Q: A lone tryptophan sits on a helix at the binding site of this target, a metal-binding protein from Natrialbaceae. The binder is an antibody Fv.

The target sequence is: MRRDELINLHALLREIRGAMADRGDVHPEAFAAYDHQRTRPMHVHRAKRDHKRAVRLLLWGIVRSITVETEVPAPRQ

The starting design is: VH: QVQLVQSGAEVKKPGASVKVSCKASGYTFTESYAHWVRQAPGQRPEWMGWIFPGYGIPKYSQKFQDRVNLTRDTSASTVFMELINLRFEDTAIYYCIRLPPDSPWGQGTLVTVSS VL: EIVLTQSPLSLPVTLGQPASISCRSSQDLSKVTKTIWLNWFQQRPGQSPRRLIYKVSKRVSGVPDRFSGSGSGTDFTLRISRVEAEDIGVYYCMQDSAEPLTFGQGTRLEIK

How should I read the comparisons?

A: Every structure, and every gain or loss in binding, is a computational estimate rather than a measurement. Each round is compared with the parent, the best design so far. Binder residues carry VH or VL, and all others belong to the target. Numbering is sequential along each chain.

Q: Rank VH Tyr33 to Lys plus VH Pro100 to Glu against the parent. Which binds more strongly?

A: The parent, by a wide predicted margin. VH Tyr33, in CDR-H1, lies against Glu29, Ala32 and Ala33 and hydrogen-bonds to their backbone, while VH Pro100, in CDR-H3, rests on Glu71. The variant has no reliable placement. Losing the ring and putting an acid near Glu71 could both hurt.

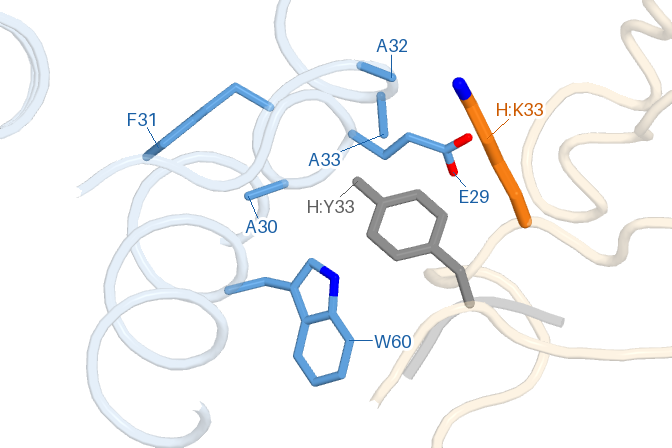
VH Tyr33 to Lys near Glu29, Ala32 and Ala33, with the old side chain gray, the new orange and the target blue. Here and below, any dashes link polar atoms that lie close in one sampled model; a bond that most other predictions lack is treated as absent in the text.

Q: After VH Ile57 to Met and VL Lys58 to His, does the binder attach better?

A: No, it is predicted to attach far less well. VH Ile57, in CDR-H2, makes a hydrophobic contact with target Leu57, and VL Lys58, in CDR-L2, grazes Glu69. The new complex is too uncertain to show which mutation matters.

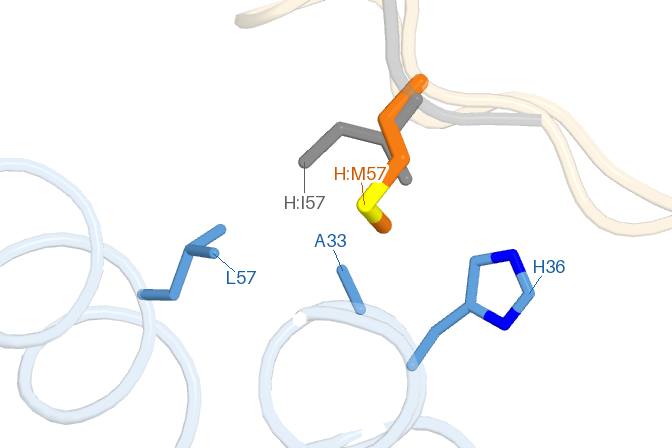
VH Ile57 to Met, overlaid on the parent's pose, near Ala33, His36 and Leu57.

Q: How would binding shift with VH Tyr33 to Val and VH Asp102 to His?

A: It is expected to weaken sharply, and no clear binding position emerges. VH Asp102, in CDR-H3, has no stable contact to lose, so suspicion falls on valine, which lacks tyrosine's reach and hydroxyl.

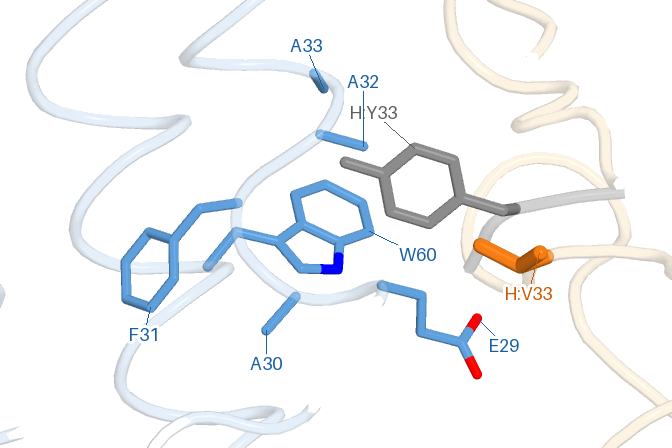
VH Tyr33 to Val beside Glu29, Ala32 and Ala33.

Q: Would ordering VH Tyr27 to Val with VL Lys58 to Arg give me a better binder?

A: No, a worse one is predicted. VH Tyr27, in CDR-H1, brushes Ala74, as VL Lys58 does Glu69, and neither replacement keeps steady contact. Such faint contacts explain little.

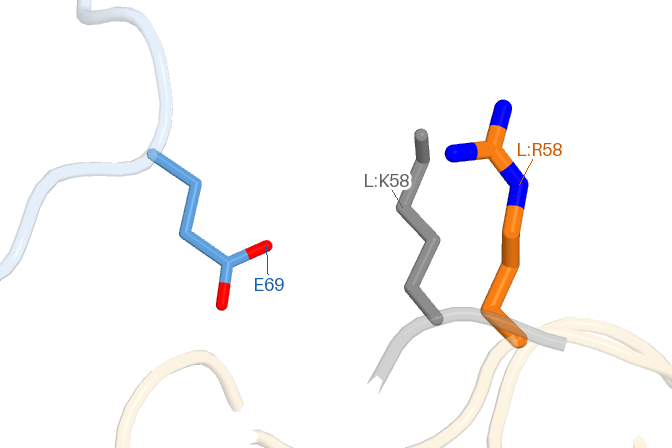
VL Lys58 to Arg with Glu69.

Q: Which binds more strongly, the parent or a variant with VH Gly26 to Asn and VL Tyr54 to Leu?

A: The parent, as modelled. VH Gly26, in CDR-H1, and framework VL Tyr54 give up their light touches on Ala74 and Glu69 respectively. VH Pro100 gains contacts with His27 and Arg64, but VH Tyr33 loses its hydrogen bond to the Ala32 backbone, which may count for more.

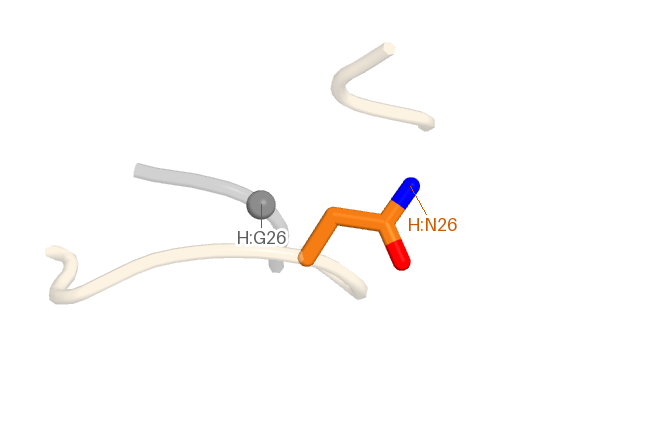
VH Gly26 to Asn, with the parent overlaid on the new pose and no target residue close enough to draw.

Q: Does the binder attach better after VH Trp50 to Leu and VH Pro101 to Tyr?

A: No, computed attachment is much poorer, with no dependable pose. VH Trp50, in CDR-H2, covers Ala32, Ala33 and His36, a stretch of helix that leucine may be too small to span. VH Pro101 only skims Glu69, but replacing it could reshape CDR-H3.

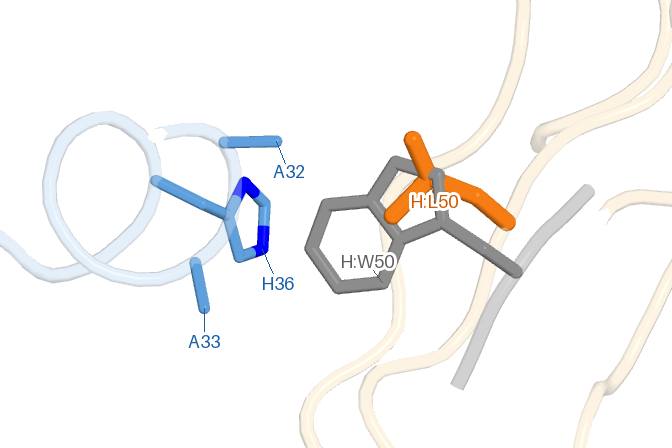
VH Trp50 to Leu beside Ala32, Ala33 and His36.

Q: What would VH Ser32 to Val with VH Tyr33 to Val do to binding?

A: It is predicted to weaken greatly. VH Ser32 has no regular target partner, whereas valine at VH 33 again removes the side chain that bonds to the target backbone. That loss plausibly explains why the variant finds no convincing fit.

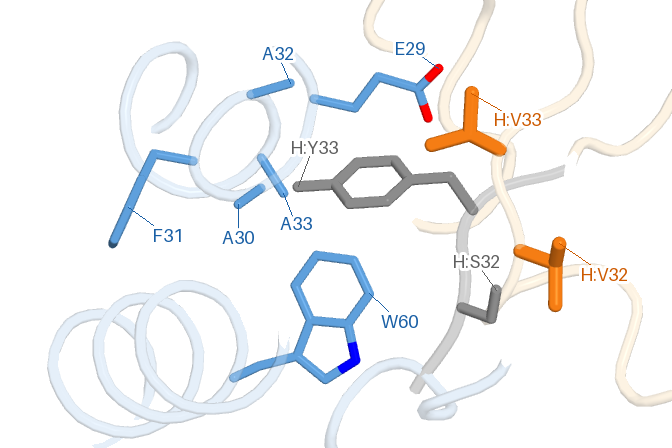
VH Ser32 to Val and VH Tyr33 to Val, with Glu29, Ala32, Ala33 and Trp60.

Q: Would VH Glu31 to Met with VH Tyr33 to Phe get me a better binder?

A: No, the prediction is a worse binder. VH Met31, in CDR-H1, still leans on Trp60. VH Phe33 keeps the packing against Glu29, Ala32 and Ala33 but loses the hydrogen bonds. The drop is smaller than in the lysine and valine rounds, suggesting that ring and hydroxyl each contribute.

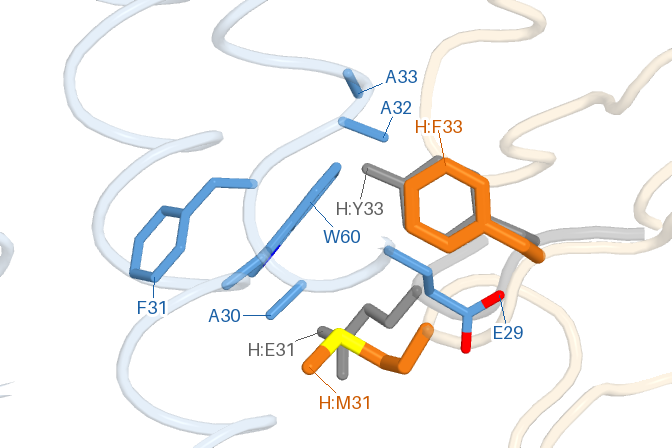
VH Glu31 to Met and VH Tyr33 to Phe, with Glu29, Ala32, Ala33 and Trp60.

Q: How does VH Ser32 to Arg plus VH Pro101 to Gln rank against the parent?

A: Far below it in predicted binding. The original residues offer only a glancing contact, from VH Pro101 to Glu69, and the variant cannot be placed reliably. Contacts do not explain this, though altered loop shapes might.

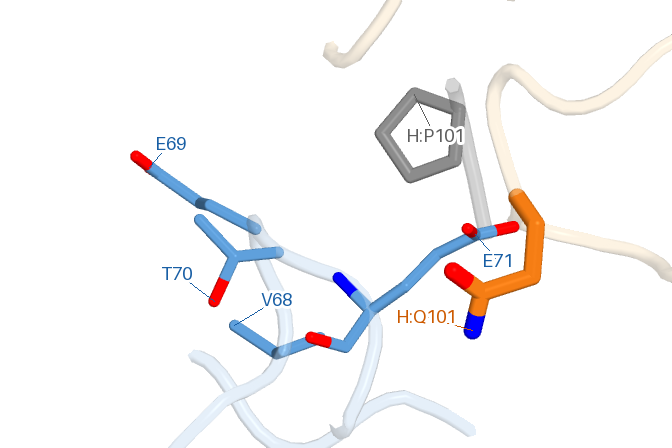
VH Pro101 to Gln, overlaid on the parent's pose, near Val68, Glu69 and Glu71.

Q: Is attachment better after VH Asp102 to Ser and VL Trp37 to Tyr?

A: No, it is modelled as weaker. VH Ser102 brushes Glu69 and Glu71. VL Tyr37, in CDR-L1, keeps His27 and Pro28 and trades packing on Asp25 for a hydrogen bond to the Val26 backbone. The binder shifts, and VH Tyr33 and VH His35 lose their hydrogen bonds to Glu29, a possible cost.

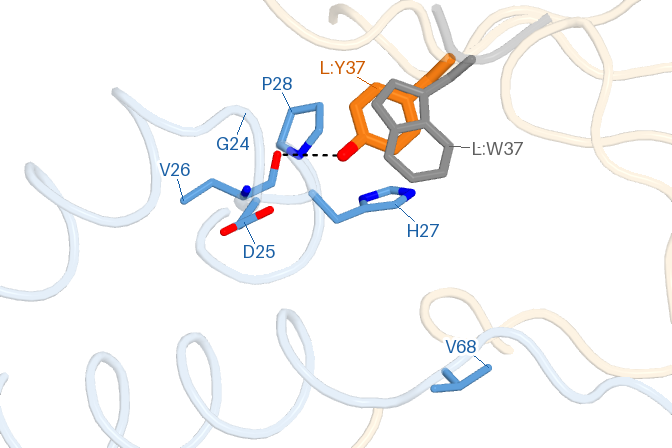
VL Trp37 to Tyr beside Asp25, Val26, His27 and Pro28.

Q: How would binding shift if the binder took on VH Glu31 to Gln and VL Asp96 to Glu?

A: It is predicted to strengthen, so both mutations enter the parent. VH Gln31 keeps the Trp60 contact, VL Glu96 in CDR-L3 keeps the packing and hydrogen bond with His27, and VH Leu99 now reaches His27 too. A neutral amide may suit the tryptophan better, or the longer acid may fit the histidine better; the effects are not separated.

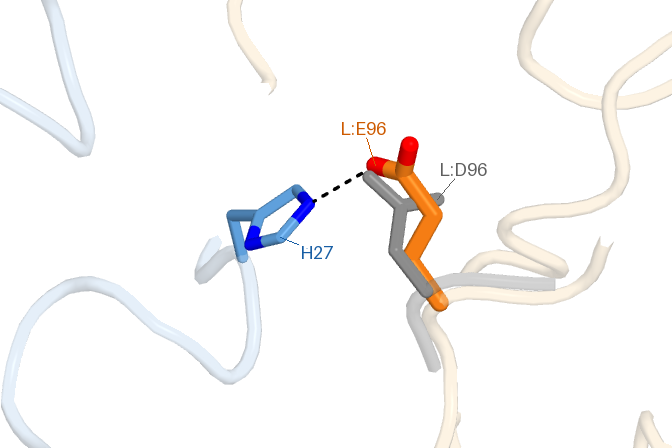
VL Asp96 to Glu beside His27.

Q: Would ordering VH Phe52 to Leu with VL Lys58 to Asn improve on this parent?

A: No, a worse binder is expected. VH Phe52, in CDR-H2, presses against Ala33, Leu57 and Trp60, while leucine here hardly reaches the first two. VH Tyr55 also loses Arg53 and Arg56, and VH Tyr33 its bond to Ala32, suggesting a looser fit on the helices. Neither residue at VL 58 holds a contact.

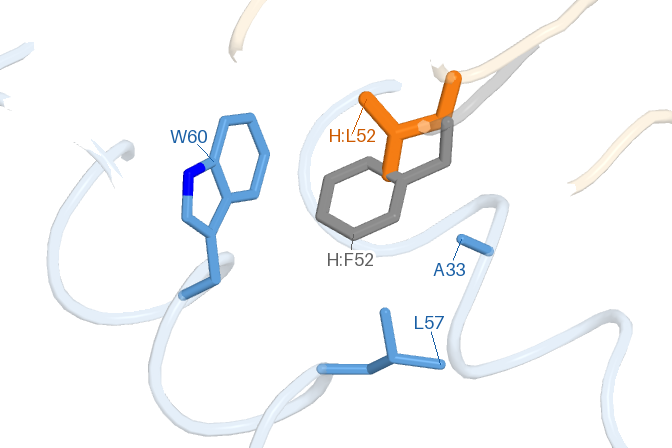
VH Phe52 to Leu among Ala33, Leu57 and Trp60.

Q: Rank VH Asp102 to Thr plus VL Glu99 to Asp against the parent. Which is stronger?

A: The parent is predicted to be far stronger. VH Thr102 gives up the Glu71 contact that aspartate makes in this parent. In CDR-L3, VL Glu99 grazes Ala32, but VL Asp99 sits near Glu29, where like charges may repel. CDR-H2 also loses contacts with His36, Arg56 and Leu57.

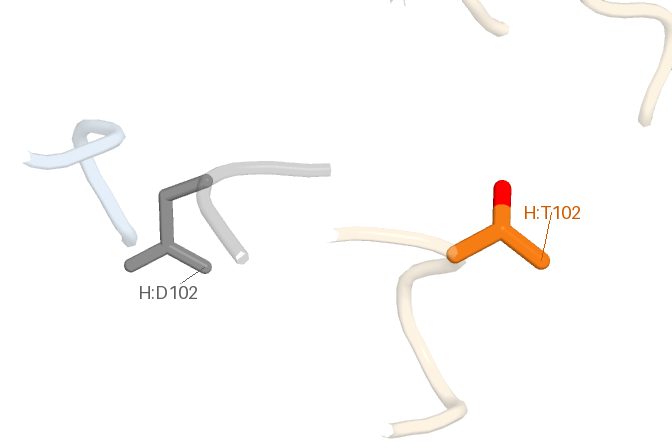
VH Asp102 to Thr, with the parent overlaid on the new pose and no target residue close enough to draw.

Q: Does the binder attach better with VH Phe52 to Leu and VH Asp102 to Thr together?

A: Yes, predicted attachment improves, and both are carried forward. VH Leu52 fits against Ala33 and Trp60, letting go of Leu57, and VH Thr102 leaves Glu71. The binder shifts: VH Tyr33 bonds to the Ala30 backbone and VH Tyr55 reaches Ala33, although VH Tyr33 and VH His35 lose their bonds to Glu29. Removing an acid near Glu71 may help. Each mutation also appears in a losing pair, so its companion seems to matter.

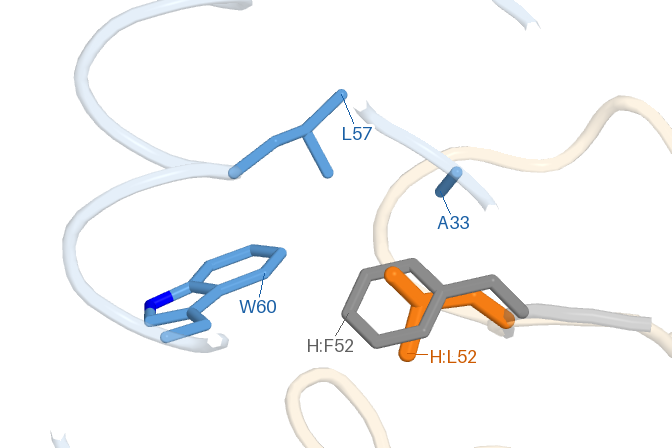
VH Phe52 to Leu with Ala33, Leu57 and Trp60.

Q: How would binding respond to VH Thr30 to Leu and VH Pro100 to Asn?

A: It is expected to strengthen, and both join the parent. VH 30, in CDR-H1, only grazes Trp60 either way. VH Pro100 sits against His27, Glu29, Ala30 and Val68, whereas asparagine lightly touches Glu29, Arg64, Val68 and Glu71. The benefit may be indirect: VH Tyr33 and VH His35 regain their hydrogen bonds to Glu29, and VH Arg98 is no longer close to the like charge of Arg64.

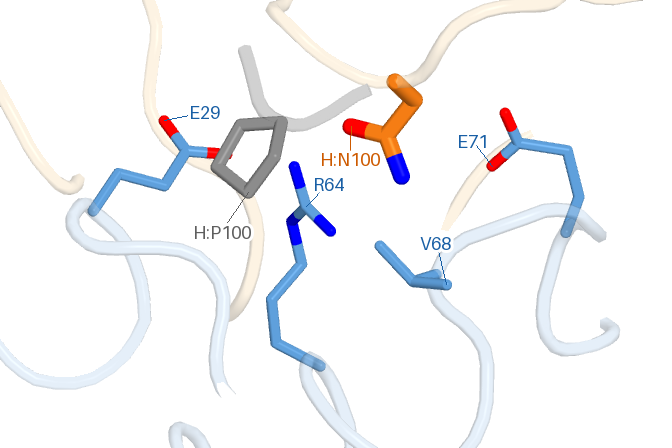
VH Pro100 to Asn, with the parent overlaid on the new pose, near Glu29, Arg64, Val68 and Glu71.

Q: Would VH His35 to Asn with VH Arg98 to Glu give me a better binder?

A: No, a far worse one, as computed. VH Asn35, in CDR-H1, preserves the hydrogen bond to Glu29, but VH Glu98, in CDR-H3, loses arginine's salt bridge to Glu71. The pose moves, and VH Gln31 leaves Trp60. Reversing a charge that faces an acidic loop is the likelier cause.

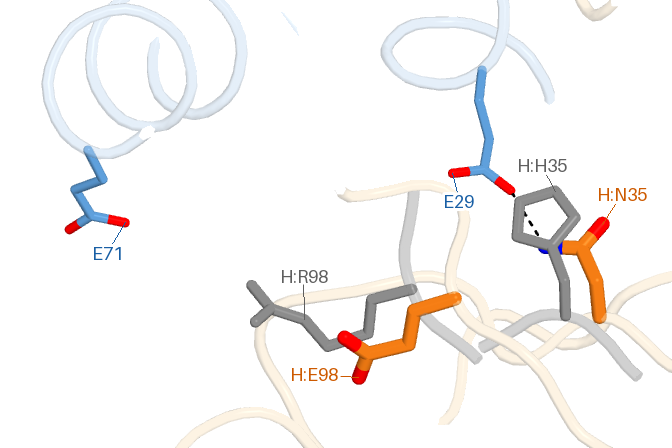
VH His35 to Asn and VH Arg98 to Glu, with Glu29 and Glu71.

Q: Which ranks higher, the parent or VH Tyr55 to Phe with VH Thr102 to Asn?

A: The parent, with much stronger predicted binding. VH Tyr55, in CDR-H2, nestles among Ala33, His36, Gln37, Arg53 and Leu57, hydrogen-bonding to His36 and the Gln37 backbone. Phenylalanine lies against Arg56, Leu57 and Trp60 instead, suggesting that the hydroxyl holds the ring in place. VH Asn102 also loses threonine's faint contacts with Glu69 and Glu71.

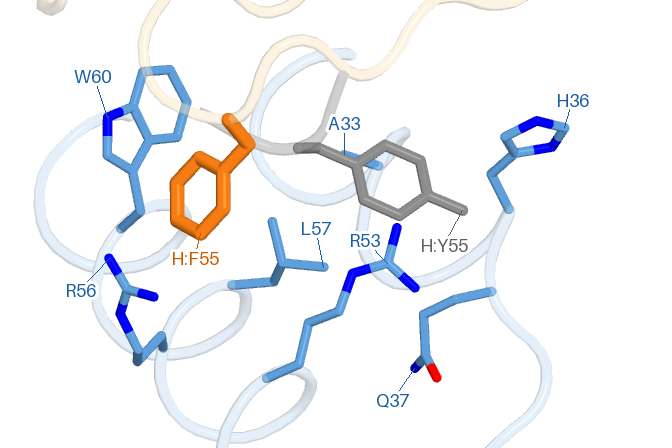
VH Tyr55 to Phe with His36, Gln37, Arg56, Leu57 and Trp60.

Q: After VH Tyr33 to Glu and VL Tyr54 to Lys, is attachment better?

A: No, it is predicted to be far poorer, with no trustworthy pose. In this parent VH Tyr33 bonds to the backbone of Glu29, Ala30, Ala32 and Ala33, and VL Tyr54 touches and hydrogen-bonds to Glu69. Both rings are removed, and the new acid could repel Glu29.

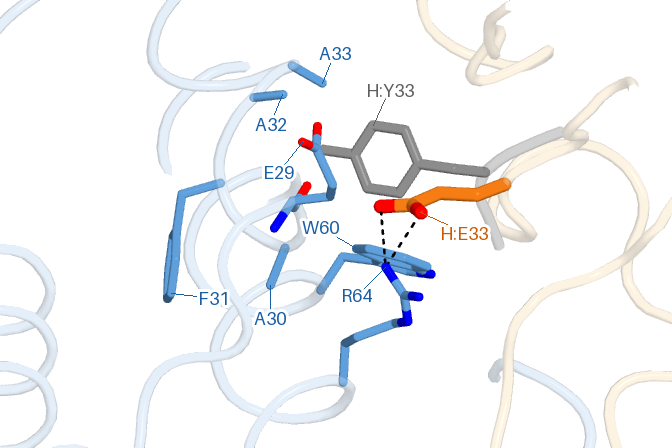
VH Tyr33 to Glu beside Glu29, Ala30, Ala32 and Ala33.

Q: Which design comes out best overall?

A: The one combining VH Thr30 to Leu, VH Glu31 to Gln, VH Phe52 to Leu, VH Pro100 to Asn, VH Asp102 to Thr and VL Asp96 to Glu. Its predicted binding is far better than the starting design's, and its interface is modelled with confidence.

Its sequence is: VH: QVQLVQSGAEVKKPGASVKVSCKASGYTFLQSYAHWVRQAPGQRPEWMGWILPGYGIPKYSQKFQDRVNLTRDTSASTVFMELINLRFEDTAIYYCIRLNPTSPWGQGTLVTVSS VL: EIVLTQSPLSLPVTLGQPASISCRSSQDLSKVTKTIWLNWFQQRPGQSPRRLIYKVSKRVSGVPDRFSGSGSGTDFTLRISRVEAEDIGVYYCMQESAEPLTFGQGTRLEIK

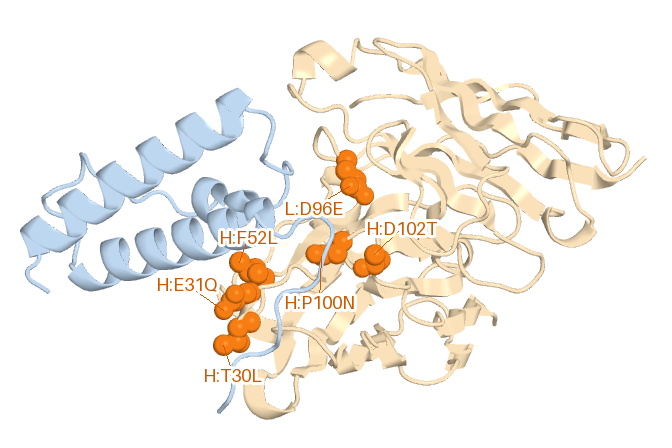
The final complex, with the target pale blue, the binder pale orange and side chains that differ from the start as orange spheres.

Q: What does this target want from a binder?

A: On the helices, the predictions favor rings that both pack and hydrogen-bond: VH Tyr33 along Glu29 to Ala33, and VH Tyr55 at His36 and Gln37. VH Trp50 adds a broad surface, while uncharged VH Gln31 and VH Leu52 meet Trp60.

On the loops, they favor complementary polar partners: VH His35 for Glu29, VH Arg98 for Glu71, VL Tyr54 and VL Lys55 for Glu69, and VL Glu96 for His27, which VL Trp37 and VH Leu99 also cover.

They argue against stripping the hydroxyl from VH Tyr33 or VH Tyr55, shrinking VH Tyr33 or VH Trp50, and bringing acids near Glu29 or Glu71. Because every round pairs two mutations, these preferences remain inferences, and a substitution that loses with one companion can win with another.